Interviewer: What is the target?

Designer: A Clostridia protein containing a polymerase beta nucleotidyltransferase domain. The site spans helices, strands and loops, mixing acidic and hydrophobic side chains.

Interviewer: The target sequence is MVDVAVRSQIEHIAREYAKLISKEMKVEGVYLFGSYVKGDYSEDSDIDIAVISDEFVGDIIEDTFKLMKLRRKVDNRIEPHPIKKNDLNEPFIKEILGKSLRID

The starting nanobody is QVQLQESGGGLVQAGDSLRLSCTTSGSTRGFPGMGWFRQAPGEEREFGASIRVSGRTKYADSVKGRFTISRDNAKNTVYLQMNSLKAEDTAVYYCAASRLSSNLPRGAYQYWGQGTQVTVSS

The two are predicted to dock like this:
């Protein structure tokens, strides 16, 4: 909240990451959530980024590592969250995305 | 369909070590967020430790430096290595899993194991 410069830096990082992902796959949406959106972050906090795509195979480990390869070019604090479009109707996922910032 | 099964609990003496395991089964090949919670008699279930797909971990202050969470994605298993155990670590330990890799509170974990008892005698 009081650290507007930190929030702006994190949003910039997330947008750069979203650009890289979009070059590699068809993306339905990219969202920033977690502590940097809620304001309870620390220097060791993850940058939680949800990536929505039907190109994910549905194995959370495999899909996450695919996204982790791309974060090396941006910021290693990024924690990517692959989400298939069909999962958007899950109540927990809807709740988290409702409290998130769309960045793509 | 998703089931989490804890194992490795037991009775030990203060100062001892114990390793808990939690194996996931069902249609999923793992979860982005996994954690361990514990509940002492008459108390609320409290956060102990969490680990993400990336390997990043978080610990409650009460267990930092003594407990280590790890995961083996090939075996769909998460571990809790508990060293320098104290009487106040006596609790039922629950494995938990989340659809998003997050350090959110208890309500962020959708799947829970049945628990394994850890008892530390003085």

How should I read your answers?

Designer: Structures and binding effects are all computed estimates, not measurements. Numbering runs sequentially along each chain, without an antibody scheme. Each variant is compared with the parent, the best design so far.

Interviewer: Can I order P32K/L100F without worrying about losing binding?

Designer: No, predicted binding drops. In CDR1, Lys32 keeps proline's contact with target Ile60 and adds His81. In CDR3, Leu100 rests against target His81, Ile83, Phe92 and Ile96, whereas phenylalanine reaches only Phe92 and Ile93. The ring may fit this hydrophobic patch less well.

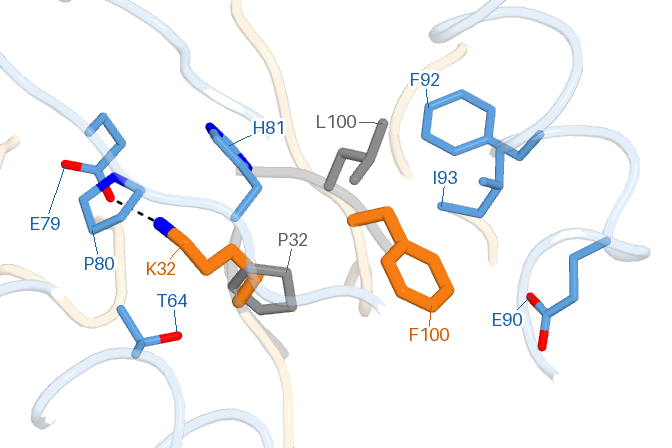
L100F and P32K near target His81, Phe92 and Ile93, with old side chains gray, new ones orange and target residues blue. Here and below, any dashes link polar atoms that lie close in one sampled model; a bond that most other predictions lack is treated as absent in the text.

Interviewer: True or false: S54T/A108S would boost affinity.

Designer: False; predicted affinity stays level. In CDR2, Thr54 retains serine's hydroxyl, its hydrogen bond to target Glu79 and its packing against Met68. In CDR3, Ser108 loses alanine's contact with target Phe92. The parent stays.

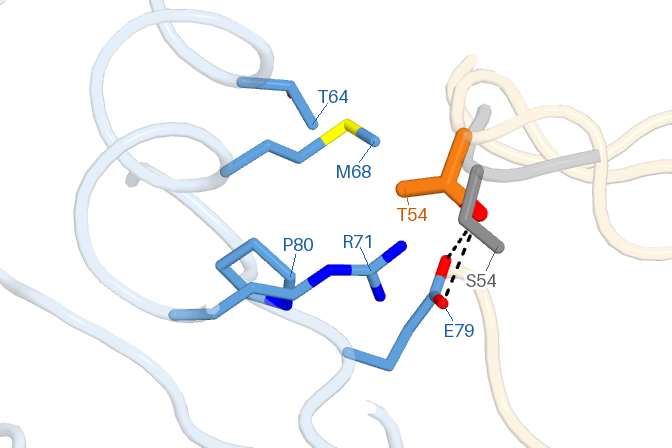
S54T beside target Met68 and Glu79.

Interviewer: Is R52L/L100F stronger or weaker than the parent?

Designer: Weaker, by prediction. Arg52 in CDR2 forms salt bridges with target Asp46 and Asp48, which uncharged leucine cannot. Phe100 adds target Phe33 and Ile93 to the old contacts, apparently without compensating.

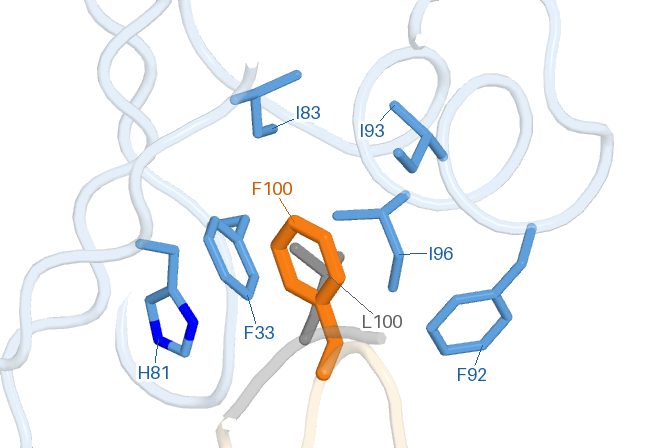
L100F among target Phe33, His81, Phe92 and Ile96.

Interviewer: Is binding impaired by P32M/S54K/L100F?

Designer: Yes, severely in the model. The parent holds target Ile60, Met68, Glu79 and the hydrophobic patch through these positions. The variant cannot be placed reliably, so contacts cannot identify the cause.

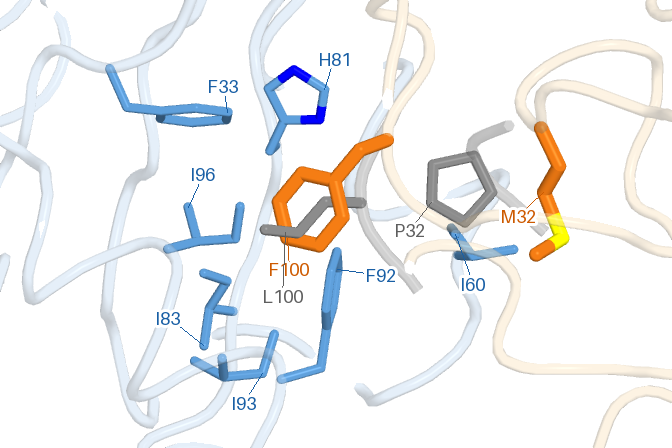
L100F and P32M with target Ile60, His81 and Phe92.

Interviewer: True or false: P32G/P105G/A108G strengthens binding.

Designer: True, predicted binding improves, making this the parent. Contacts don't explain it: positions 32 and 108 now only graze target Ile60 and Phe92, and CDR3 position 105 has no stable contact before or after. Glycine's flexibility might let the loops settle better.

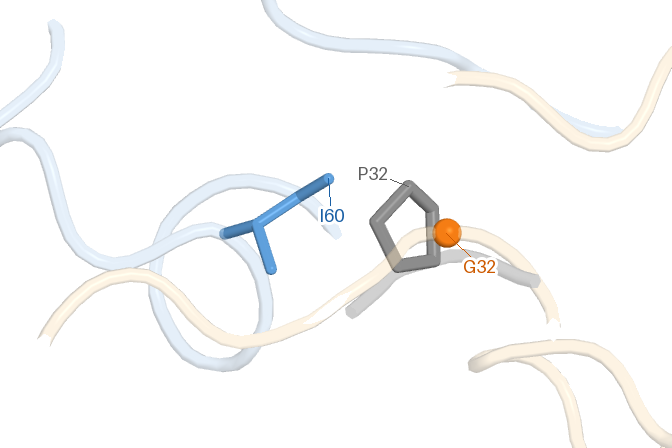
P32G next to target Ile60.

Interviewer: Can I safely order F31Y/S54P/R56L?

Designer: No, expect much weaker binding. Tyr31 in CDR1 skims target Ile60 as phenylalanine does, but Pro54 loses the hydrogen bond to target Glu79. Leu56 in CDR2 gives up arginine's bonds to target Asp46 and the Asn76 backbone, and binder Arg52 loses its Asp48 salt bridge. Stripping polar partners from this acidic region probably hurts.

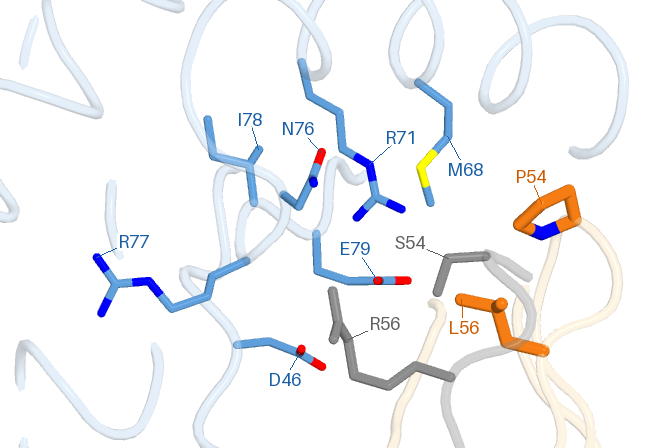
R56L and S54P near target Asp46, Met68, Asn76 and Glu79.

Interviewer: True or false: T28K/L104F would raise affinity.

Designer: True, computed affinity rises, and both edits carry forward. Neither old residue has a lasting contact. Lys28 in CDR1 brushes target Gly58, while Phe104 in CDR3 lies against target Phe33, Phe92 and Ile96. That hydrophobic packing is a plausible cause, though the edits come together.

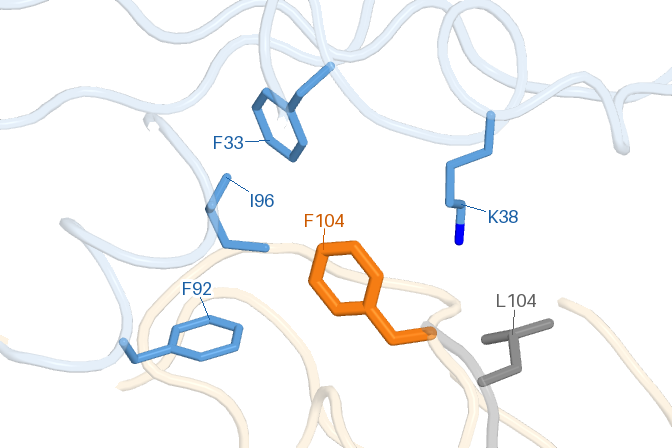
L104F with target Phe33, Phe92 and Ile96.

Interviewer: Does S98F/S101R bind more strongly or more weakly?

Designer: More weakly, in the prediction. Both sit in CDR3. Phe98 loses serine's faint contact with target Phe92. Ser101 hydrogen-bonds to target Glu79 and, through its backbone, His81; arginine merely grazes Phe33 and Ile96. Packing loosens elsewhere too, suggesting the bulk shifts the binder.

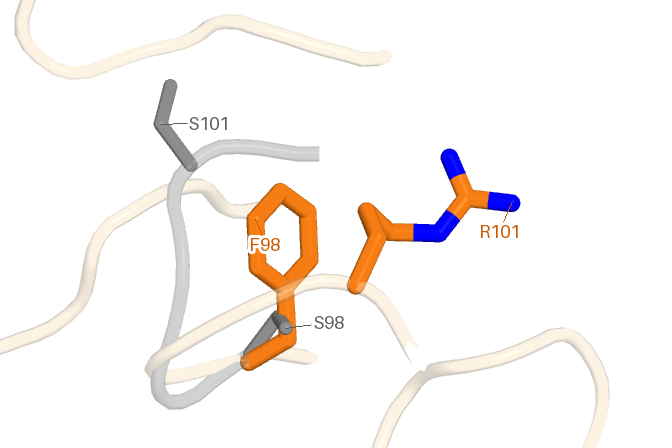
S101R and S98F, with the old binder overlaid on the new pose and no target residue close enough to draw.

Interviewer: Does R29L/R99Y impair binding?

Designer: Yes, in the model. Arg29 in CDR1 forms a salt bridge with target Asp87, and Arg99 in CDR3 with Asp87 and Glu90. Leucine only leans on Asp87, losing a backbone bond to target Ile60, and tyrosine moves to Phe92. These acids seem to favor a positive partner.

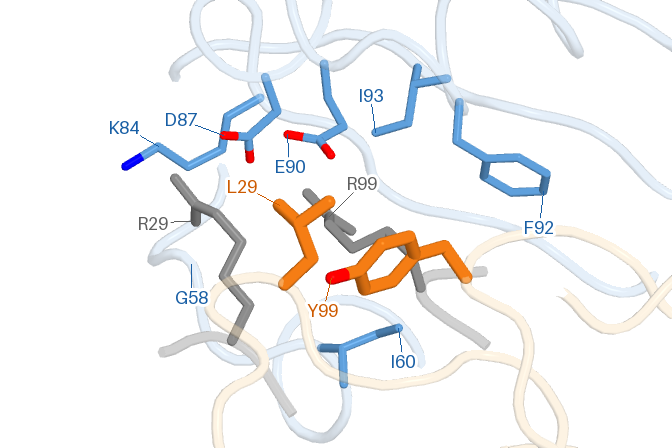
R29L and R99Y near target Asp87, Glu90 and Phe92.

Interviewer: True or false: L100T/F104I/G108A tightens binding.

Designer: False; predicted binding gets much weaker. Small, polar Thr100 trades leucine's broad packing for target Ile93 and a backbone bond to His81. Ile104 and Ala108 make no stable contact, probably leaving the hydrophobic patch poorly covered.

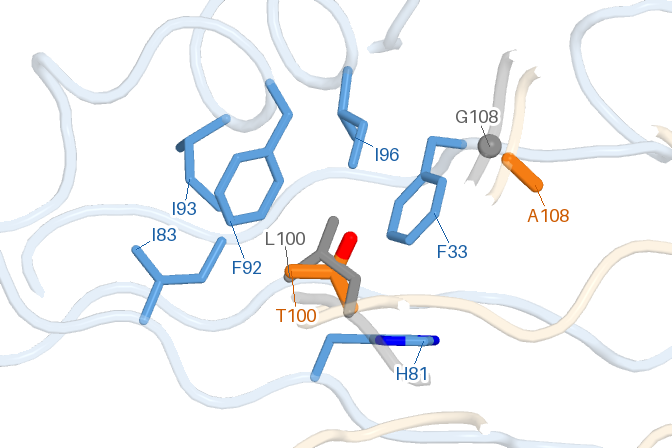
L100T and G108A with target His81, Phe92 and Ile93.

Interviewer: Can I order R29K/R52M/S101E and keep binding?

Designer: No, a large drop is predicted. Lys29 keeps the salt bridge to target Asp87 and adds Glu90. But Met52 loses those to target Asp46 and Asp48, and Glu101 abandons serine's hydrogen bonds and sits near the same acids. Repulsion likely replaces attraction.

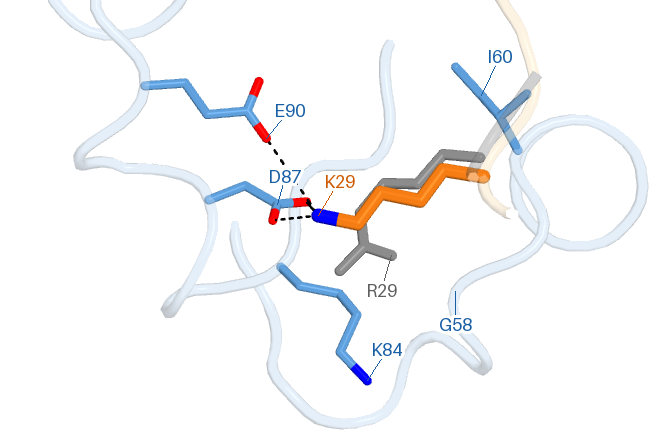
R29K beside target Asp87 and Glu90.

Interviewer: True or false: R99Q/L100F/G108A would boost affinity.

Designer: False; modelled affinity falls. Neutral Gln99 forfeits the salt bridges to target Asp87 and Glu90, and Ala108 loses glycine's light touch on Phe92. Phe100 contacts more of the patch than leucine, seemingly not enough to make up for that.

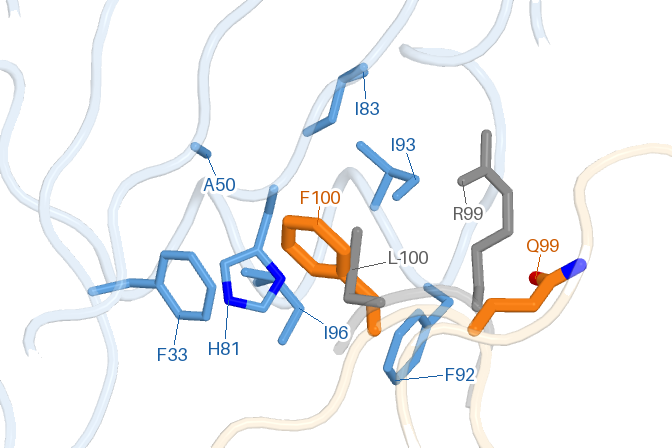
L100F and R99Q with target Phe33, Phe92 and Ile93.

Interviewer: Is R56K/S101D stronger or weaker?

Designer: Neither; it is predicted to be about on par, so the parent stays. Lys56 keeps the salt bridge to target Asp46 but drops arginine's other bonds. Asp101 keeps the backbone bond to target His81, though its charge sits near Glu79. Those retained links may suffice.

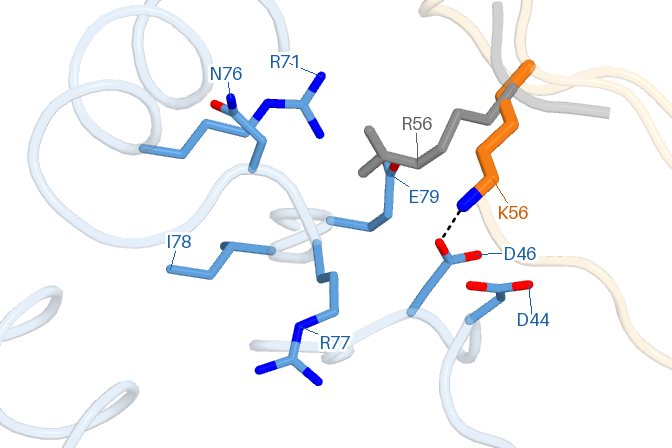
R56K near target Asp46, Asn76 and Glu79.

Interviewer: Is binding impaired by L100R/F104Y?

Designer: Yes, by prediction. Arg100 leaves target His81, Ile83 and Ile96 for salt bridges with Asp87 and Glu90, while binder Arg99 loses Asp87. Tyr104 loses phenylalanine's packing entirely. The new charge seems a poor trade for hydrophobic contact.

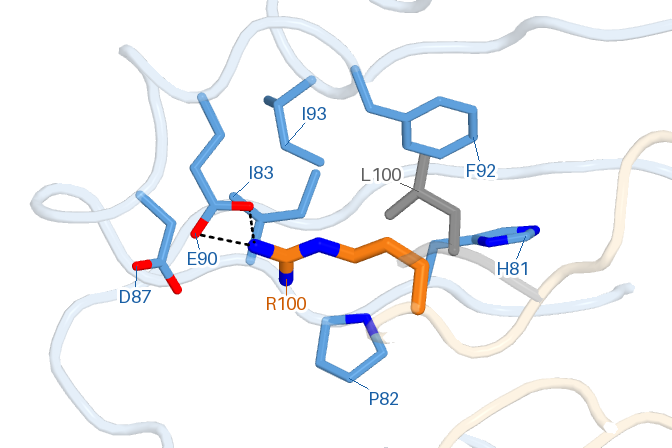
L100R near target Asp87, Glu90 and Phe92.

Interviewer: True or false: S98V/L100F strengthens binding.

Designer: False; computed binding weakens. Phe100 gains target Phe33 but loses Phe92, which Val98 also stops touching. Every variant with Phe100 so far fares worse, hinting that leucine's shape fits better, although that edit never appears alone.

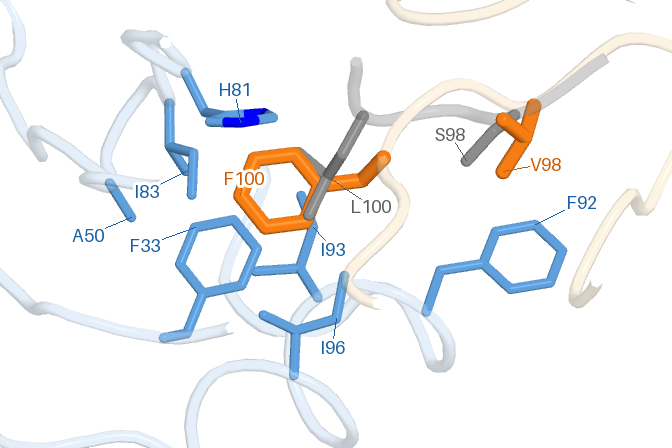
L100F and S98V with target Phe33, Ile83 and Phe92.

Interviewer: Can I order L100M/Q110V without losing binding?

Designer: No, binding is expected to drop. Met100 stays hydrophobic but swaps target Ile83 for Phe33. At the end of CDR3, the shorter Val110 loses glutamine's contact with target Phe92. Either could be responsible.

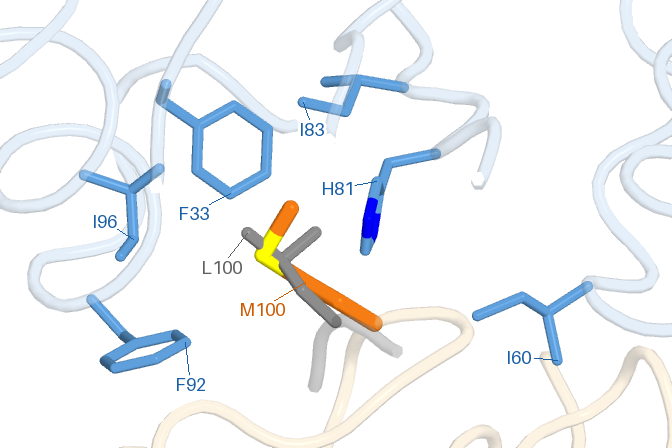
L100M among target Phe33, Ile83 and Phe92.

Interviewer: True or false: G30T/R56F would increase affinity.

Designer: False; predicted affinity falls sharply. Thr30 in CDR1 adds packing on target Ile60 and Ile61, but binder Arg29 loses its backbone bond to Ile60. Phe56 still touches target Asp46, without arginine's salt bridges or hydrogen bonds. As with Leu56, the missing charge is a likely factor.

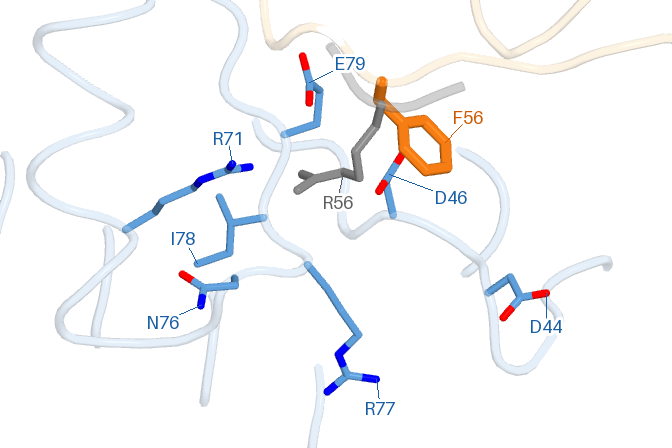
R56F near target Asp46, Asn76 and Glu79.

Interviewer: Is G32S/S101Q stronger or weaker than the parent?

Designer: Stronger, by prediction, and it becomes the parent. Ser32 grazes target His81 as well as Ile60. Gln101 trades serine's hydrogen bonds for light contact with target Phe33, Asp48 and His81. The gain may be indirect: binder Ser54 adds a backbone bond to target Glu79, and binder Leu100 reaches Phe33 and Leu97.

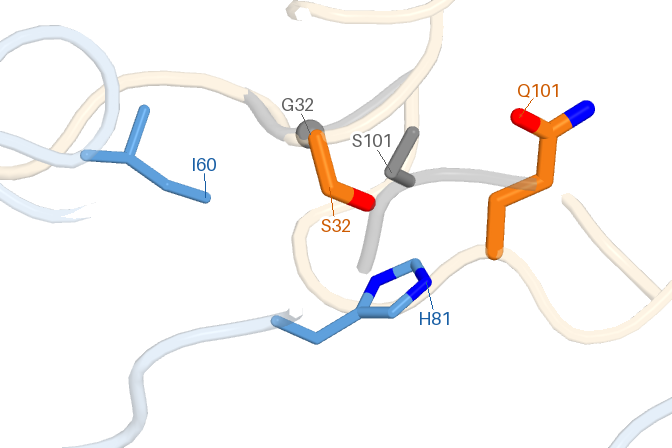
S101Q and G32S with target Ile60 and His81, the old binder overlaid on the new pose.

Interviewer: Does R29L/G30E impair binding?

Designer: Yes, in the model. Leu29 gives up the salt bridge to target Asp87 and the backbone bond to Ile60, resting on Ile61 instead. Where glycine skims target Ile60, Glu30 brings negative charge near Asp87, probably adding repulsion.

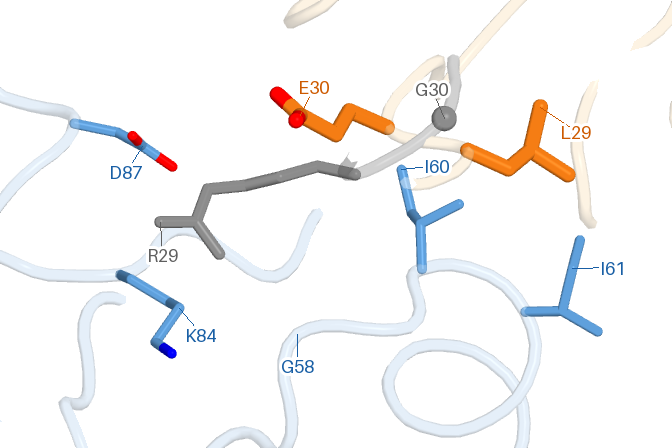
R29L and G30E near target Ile60, Ile61 and Asp87.

Interviewer: Which design comes out best?

Designer: The one carrying T28K/P32S/S101Q/L104F/P105G/A108G, predicted to bind far better than the start, with a confidently modelled interface: QVQLQESGGGLVQAGDSLRLSCTTSGSKRGFSGMGWFRQAPGEEREFGASIRVSGRTKYADSVKGRFTISRDNAKNTVYLQMNSLKAEDTAVYYCAASRLQSNFGRGGYQYWGQGTQVTVSS

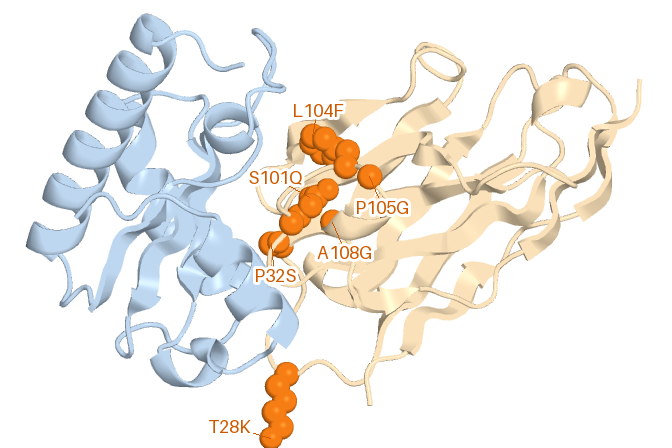
The final complex, with the target pale blue, the binder pale orange and side chains that differ from the start as orange spheres.

Interviewer: What does this target want from a binder?

Designer: The predictions favor positive charge facing two acidic regions: binder Arg52 and Arg56 at target Asp46, with Arg52 also reaching Asp48, and binder Arg29 and Arg99 at target Asp87, with Arg99 also reaching Glu90. Lysine appears tolerable at 56. Binder position 54 suits a small hydroxyl side chain for target Glu79, while binder Val53 covers target Ile61, Thr64 and Phe65.

They also favor leucine at binder position 100, against target Phe33, His81, Ile83, Ile93, Ile96 and Leu97, with binder Gln110 on target Phe92. Phe104 arrives in an improved variant, but its packing does not persist in the final model, where binder Ser102 touches target Phe33 and Ile96. Small residues at 32 and 108, glycine at 105 and glutamine at 101 also accompany predicted gains.

They argue against neutralizing those arginines, replacing Leu100, or placing glutamate at 30 or 101, near the target's acids. Since every variant combines edits, these preferences remain inferences.